# Designing a minibinder against an alkyl hydroperoxide reductase domain protein

A methionine, bulky and hydrophobic, sits in an arginine-rich helix of the target, an alkyl hydroperoxide reductase subunit C/thiol specific antioxidant domain-containing protein from Verrucomicrobiota. All structures and outcomes here come from a prediction model, not measurement, and real binding may differ.

Target sequence: MRGQRRTLLGALRRRSGDRQPLRKLLPPLCGALAGACLLLSSARAIGGIPPRINPPITARDAFGREVVLNAPGYVTVVLSSSEKTQQATRRAAGALEHFQTTPGFRLIVLVDLHGSVAAWMPGYVSRRMQEDLRRETIRLQMLSGRDRSRPGWRPFVCAIPDFSGQTVRSLGWRADRGRLRATVYDRHGMELAKWNNLEPKEYSVVEALVDRALRREG

Starting binder, 91 residues: MSKKEEKLMQQLNSLYRSFRKFFNGGKDGFTKDKKIKKQFKKVKGSLKKVAKSRKSKKLEKLLEKLKKAYKNGDLDEFEDAIFDIYEAIQQ

Predicted starting complex, target first:
Amino acid sequence: MRGQRRTLLGALRRRSGDRQPLRKLLPPLCGALAGACLLLSSARAIGGIPPRINPPITARDAFGREVVLNAPGYVTVVLSSSEKTQQATRRAAGALEHFQTTPGFRLIVLVDLHGSVAAWMPGYVSRRMQEDLRRETIRLQMLSGRDRSRPGWRPFVCAIPDFSGQTVRSLGWRADRGRLRATVYDRHGMELAKWNNLEPKEYSVVEALVDRALRREG
Amino acid sequence: MSKKEEKLMQQLNSLYRSFRKFFNGGKDGFTKDKKIKKQFKKVKGSLKKVAKSRKSKKLEKLLEKLKKAYKNGDLDEFEDAIFDIYEAIQQ
């Protein structure tokens, strides 16, 4: 069947399902967020004191551009994904879709390619990711409507091919391509939370954390 | 962008928002929806005018792609055509 592997991100979509919009996976849930935020805040304080050192964590995106994952000025969610976690990644990104048209929010998908045959063809992989990112940008622009399509505005859309697994390791994760990992940084580059295995029951916690972090920089 | 192009962009956004509920349902039938049919006709007319104004063979080809996808009831090709048109207008 010709054209079934049009892109790496497209290949990931095709393996776990059709070209379904990420938003249809989960609507946001407002009523339980306050409780989840309190539990997350108390349960996730590692060492009781926030990290004081914010060394920049950098990687190169699919266009070869340097990206700072914990860049100040943004609330950033980093999802670490692989071909084995495509559906989970789509569901998590879908739960965050409504933030992706908000200034100051960034969603970064880190694609763990370590041990994949795709890592043998990095130029091909990068070109496929570029095409997928272009289409995702268009999708987000259309979803935001015309009032957010003013000159100069573009949604942040970023995927990072991690061919060696070094970026995944620098974020403190062991090689485990069967789990969706996530971390959230605030506008100061501080890590607010980290998941070694982000499950659907935690999506509302991530949403509440992001929403609170976006509001604190008024 | 010209006024014609802005009108096309608005109509394309409206069409896509209506269309995506059928894409989420994963089924043919979007061509039977009266609202989508009306929105498709508006996009078709506006795209034709814009393609002529720009003297753009690319937009003419995309108009035919959109029409063919609608005739065939092809969800994936219809979505692709919408995205290609949206991108091409912004160039």

Each design modifies the baseline, the best binder so far. Replacements are always in the binder.

## The middle of helix 1

The first replacement is N13G. Asn13 has no assignable contacts because the starting binder cannot be placed reliably. N13G strengthens predicted binding and becomes the baseline. Gly13 grazes target Met142, and dropping the side chain may let the helix approach more closely.

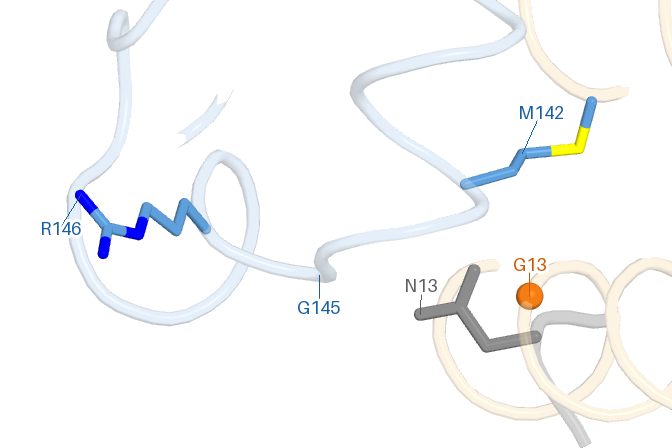
N13G near target Met142, Gly145 and Arg146, with the old side chain gray, the new residue orange and target residues blue. The close-ups each come from a single predicted structure, whose polar contacts are dashed; the discussion ignores those that don't recur across predictions.

R17K replaces an arginine that hydrogen-bonds to the backbone of target Met142 and rests against target Leu143. Predicted affinity falls sharply, and no dependable pose remains. Lysine keeps the charge, so arginine's reach and flat guanidinium group probably matter.

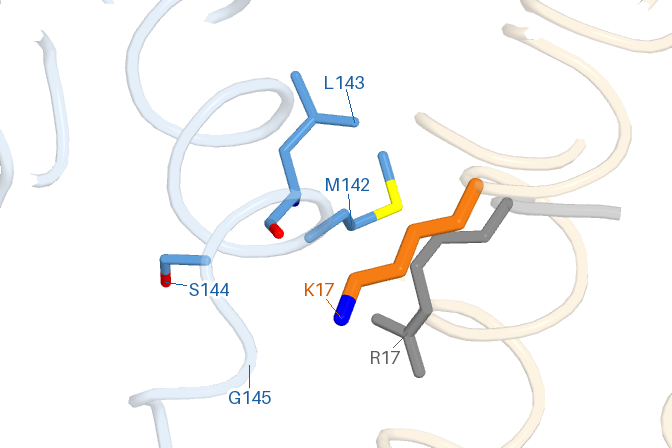
R17K beside target Met142, Leu143, Ser144 and Gly145.

## Helix 4 and its neighbors

L75K alters a leucine with no lasting target contact. This design should bind more avidly than the baseline and is carried forward. Lys75 makes no steady contact either, and binder Tyr86 stops leaning on target Asp147, so the contacts do not explain the gain.

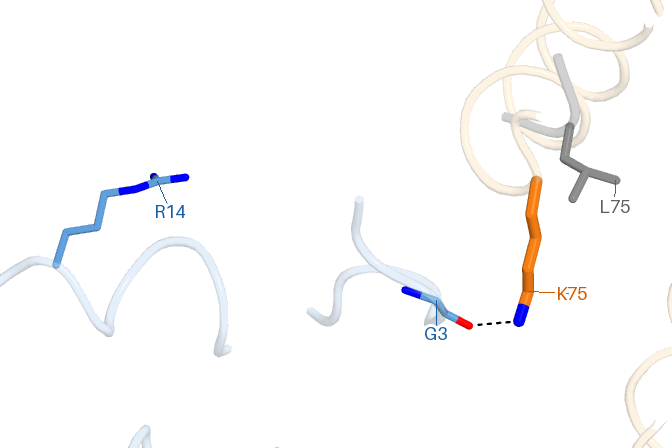
L75K with target Gly3 and Arg14.

D84N replaces an aspartate salt-bridged to target Arg135. Predicted binding is essentially unchanged, and the baseline stays. Neutral Asn84 only brushes Arg135, suggesting that this bridge is dispensable.

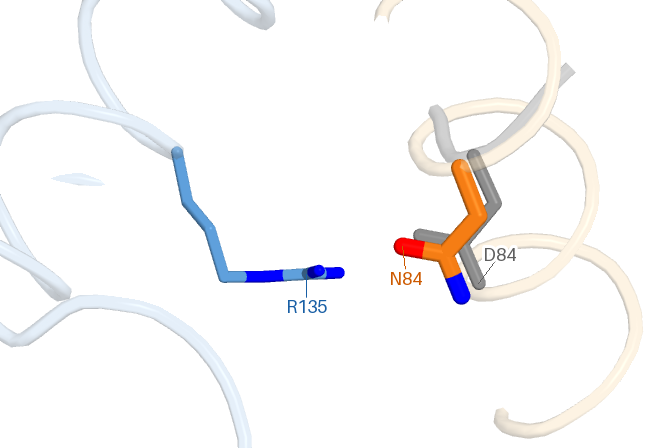
D84N beside target Arg135.

## Across both helices

Next is Q10N+R20V+E79D+I82L. Gln10 lies against target Arg148, Ile82 against Met142, and Glu79 has no steady partner. Arg20 pairs with target Glu97 but sits near the like charge of Arg139. Predicted affinity falls. In a shifted pose, Asn10 still meets Arg148, Val20 skims Leu143, Leu82 skims Met142, Asp79 stays free, and binder Tyr86 gains contact with Gln141. No single replacement can be blamed.

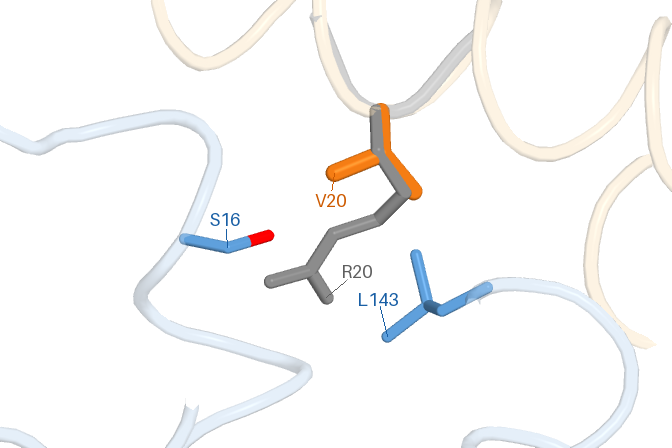
R20V with target Ser16 and Leu143, the old binder laid onto the new pose.

Q10R+I82W+F83W+Y86E changes Gln10 and Ile82 along with two aromatics. Phe83 covers target Arg135, Arg139 and Met142, while Tyr86 contacts Ile138 and Met142 and hydrogen-bonds to Asp147. This design should bind far less avidly than the baseline, and it has no reliable placement. The tryptophans may crowd Met142, and Glu86 or Arg10 may meet like charges, but these causes cannot be separated.

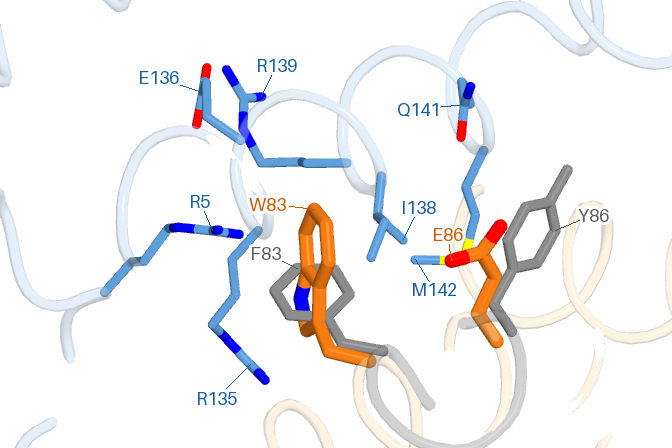
F83W+Y86E laid onto the earlier pose, with target Arg5, Arg135, Glu136, Ile138, Arg139, Gln141 and Met142.

In M9Y+R17Y+D80E+E87K, the outgoing Met9 touches target Arg148, Arg17 holds Met142 and Leu143, Asp80 pairs with Arg135, and Glu87 lies against Ile138. The combination greatly weakens predicted binding and leaves the pose uncertain. Losing Arg17 and bringing lysine toward a positive surface are plausible, unisolated causes.

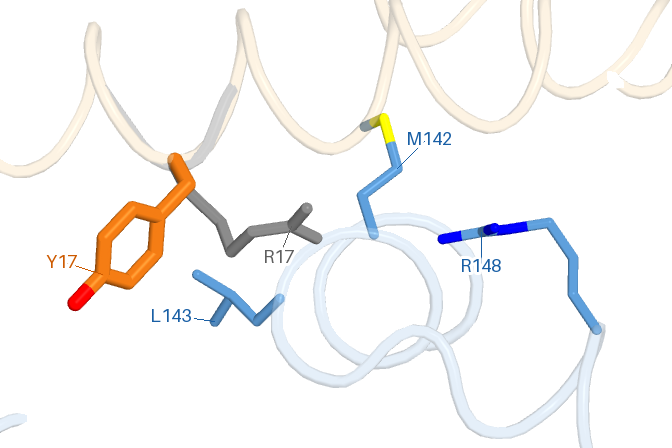
R17Y laid onto the earlier pose, with target Met142, Leu143 and Arg148.

F19V+R20V+I82L+D84A replaces Phe19, which has no steady target contact, plus Arg20 (paired with Glu97), Ile82 (on Met142) and Asp84 (paired with Arg135). Predicted affinity rises, and all four replacements join the baseline. Val20 settles against target Leu143, Leu82 grazes Met142, Val19 and Ala84 have no steady partners, and binder Asp80 gains a salt bridge to target Arg5. Trading repulsion near Arg139 for hydrophobic contact may help, but R20V and I82L also appear in the weaker Q10N+R20V+E79D+I82L, so the credit belongs to the set.

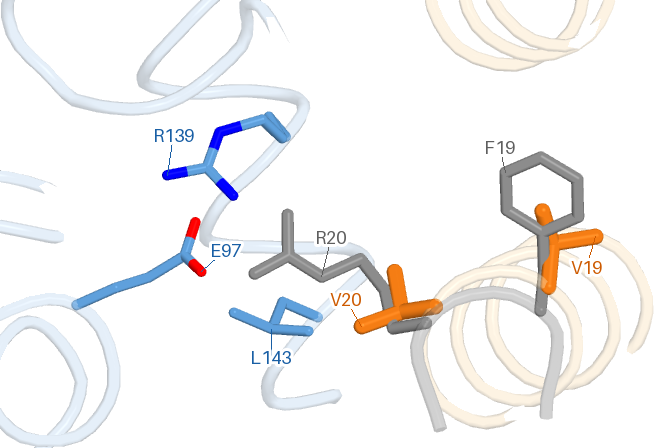
R20V+F19V with target Glu97, Arg139 and Leu143.

## Charged side chains facing the target helix

E79R reverses the charge of a glutamate with no steady target partner. This design should bind less avidly than the baseline. The pose moves: Arg79 contacts target Leu12 and hydrogen-bonds to its backbone, binder Phe23 also reaches Leu12, and Asp80 loses Arg5. Arg79 sits near target Arg135, and repulsion may outweigh the new contacts.

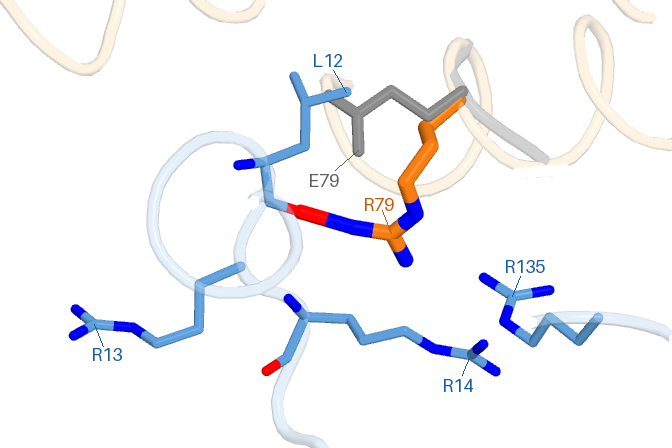
E79R with target Leu12, Arg13, Arg14 and Arg135, the old binder laid onto the new pose.

R17K returns on the current baseline, where Arg17 still holds the Met142 backbone and Leu143. It weakens predicted binding. Lys17 keeps Leu143 but loses the hydrogen bond, and the shifted binder gives up Val20's contact with Leu143 and Tyr86's hydrogen bond to Asp147. Arg17 seems to help position both helices.

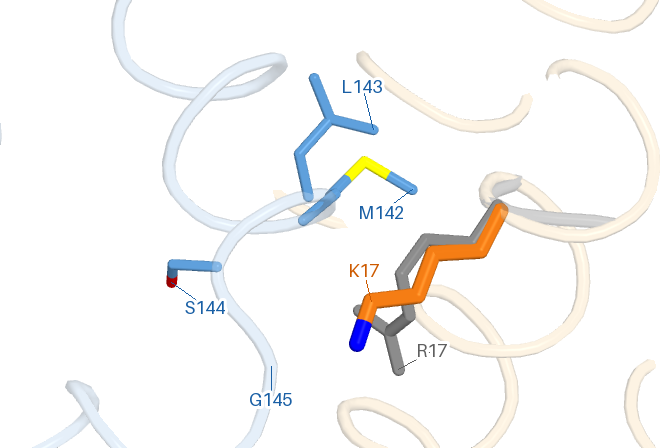
R17K with target Met142, Leu143, Ser144 and Gly145, the old binder laid onto the new pose.

E6K+R17Q+K75F+D80A replaces Arg17, the unpartnered Lys75 and two acids: Glu6, paired with target Arg148, and Asp80, paired with Arg5 and Arg135. Predicted affinity falls steeply. In the altered pose, Gln17 hydrogen-bonds to the Met142 and Leu143 backbone and Phe75 meets target Arg15. However, Lys6 has no steady partner, Ala80 only skims Arg135, and Tyr86 loses its hydrogen bond to Asp147. The lost salt bridges probably contribute.

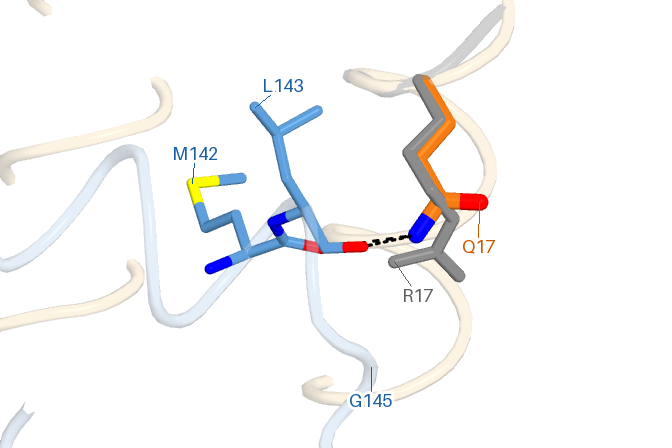
R17Q with target Met142, Leu143 and Gly145, the old binder laid onto the new pose.

## Around target Met142 and Arg148

F83V shrinks a ring that spans target Ile138, Arg139 and Met142. This design should bind less avidly than the baseline. Val83 reaches only Ile138, and as the binder shifts, Glu87 meets target Arg134 while Asp80 loses Arg5. Valine is probably too short to cover the patch.

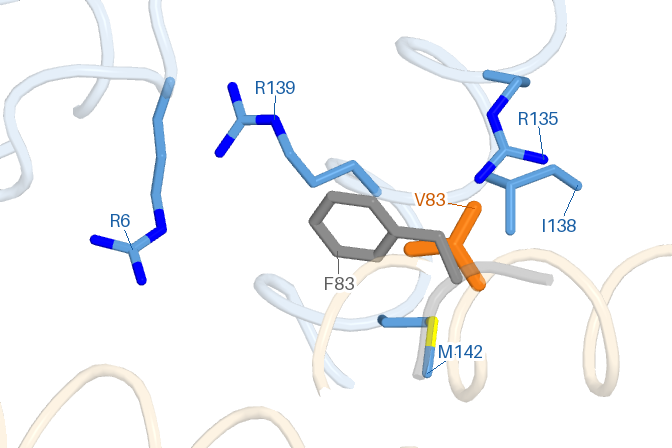
F83V with target Arg6, Arg135, Ile138, Arg139 and Met142.

R17Q alone replaces the arginine bound to the Met142 backbone and Leu143. It weakens predicted binding. Gln17 touches Leu143 and hydrogen-bonds to the backbone of both target residues, yet the pose shifts, breaking Asp80's bridge to Arg5 and Tyr86's hydrogen bond to Asp147. Backbone bonding alone appears insufficient, and arginine's length and shape may set the spacing.

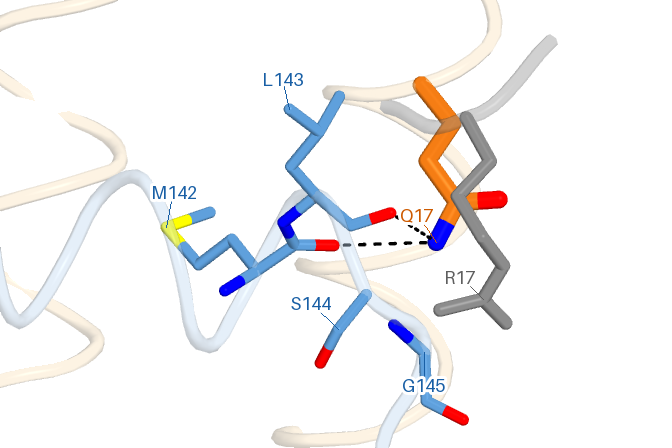
R17Q beside target Met142, Leu143, Ser144 and Gly145.

Q10N alone shortens the glutamine lying against target Arg148. Predicted affinity rises, and the design becomes the baseline. Asn10 only brushes Arg148 in an adjusted pose. The shorter amide may let the helix settle, though the contacts offer no clear explanation.

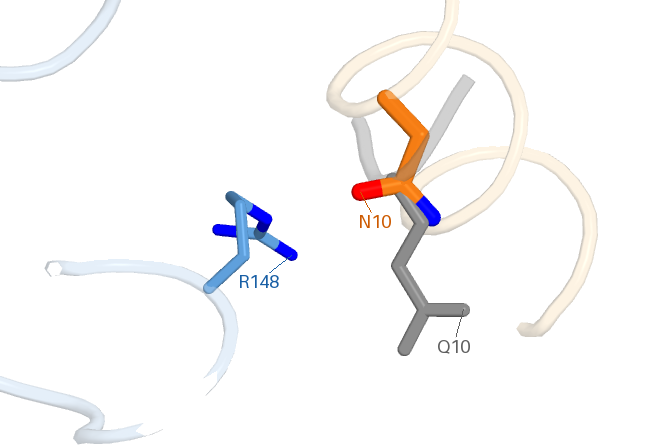
Q10N beside target Arg148.

F83P replaces the ring now covering target Arg135, Ile138, Arg139 and Met142. This design should bind far less avidly than the baseline. Pro83 retains only Met142, the pose shifts, and Asp80 loses Arg135. Like valine, proline covers less surface, and it may also distort helix 4.

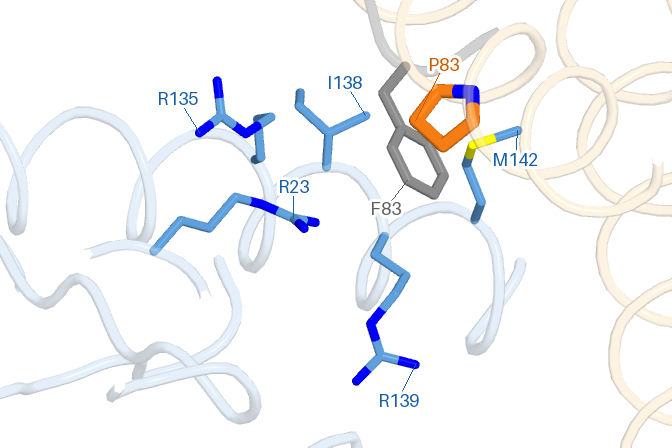
F83P with target Arg23, Arg135, Ile138, Arg139 and Met142.

## What the target wants

The best design carries Q10N+N13G+F19V+R20V+L75K+I82L+D84A. It has a confidently modelled interface and is predicted to bind far better than the start.

Final binder: MSKKEEKLMNQLGSLYRSVVKFFNGGKDGFTKDKKIKKQFKKVKGSLKKVAKSRKSKKLEKLLEKLKKAYKNGDKDEFEDALFAIYEAIQQ

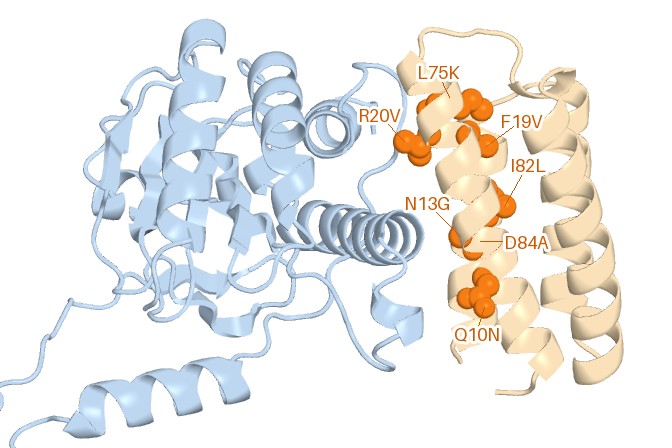
The final complex, with the target pale blue, the binder pale orange and side chains that differ from the start as orange spheres.

The predictions favor surrounding target Met142 with the binder's aromatic Tyr16, Phe83 and Tyr86, the last also hydrogen-bonding to Asp147. They favor glycine at binder position 13 and arginine at 17, which holds the Met142 backbone and joins Val20 against Leu143.

Around this core, binder acids meet target arginines: Glu6 pairs with Arg148, Asp80 with Arg23 and Arg135, and Glu87 with Arg134. Binder Met9 rests on Arg148, with asparagine preferred to glutamine at neighboring position 10, and Gln90 hydrogen-bonds to target Gln141. Position 84 seems not to need an acid.

The predictions argue against replacing Arg17 even with lysine or glutamine, putting a small side chain or proline at 83, and bringing positive charge near target Arg135.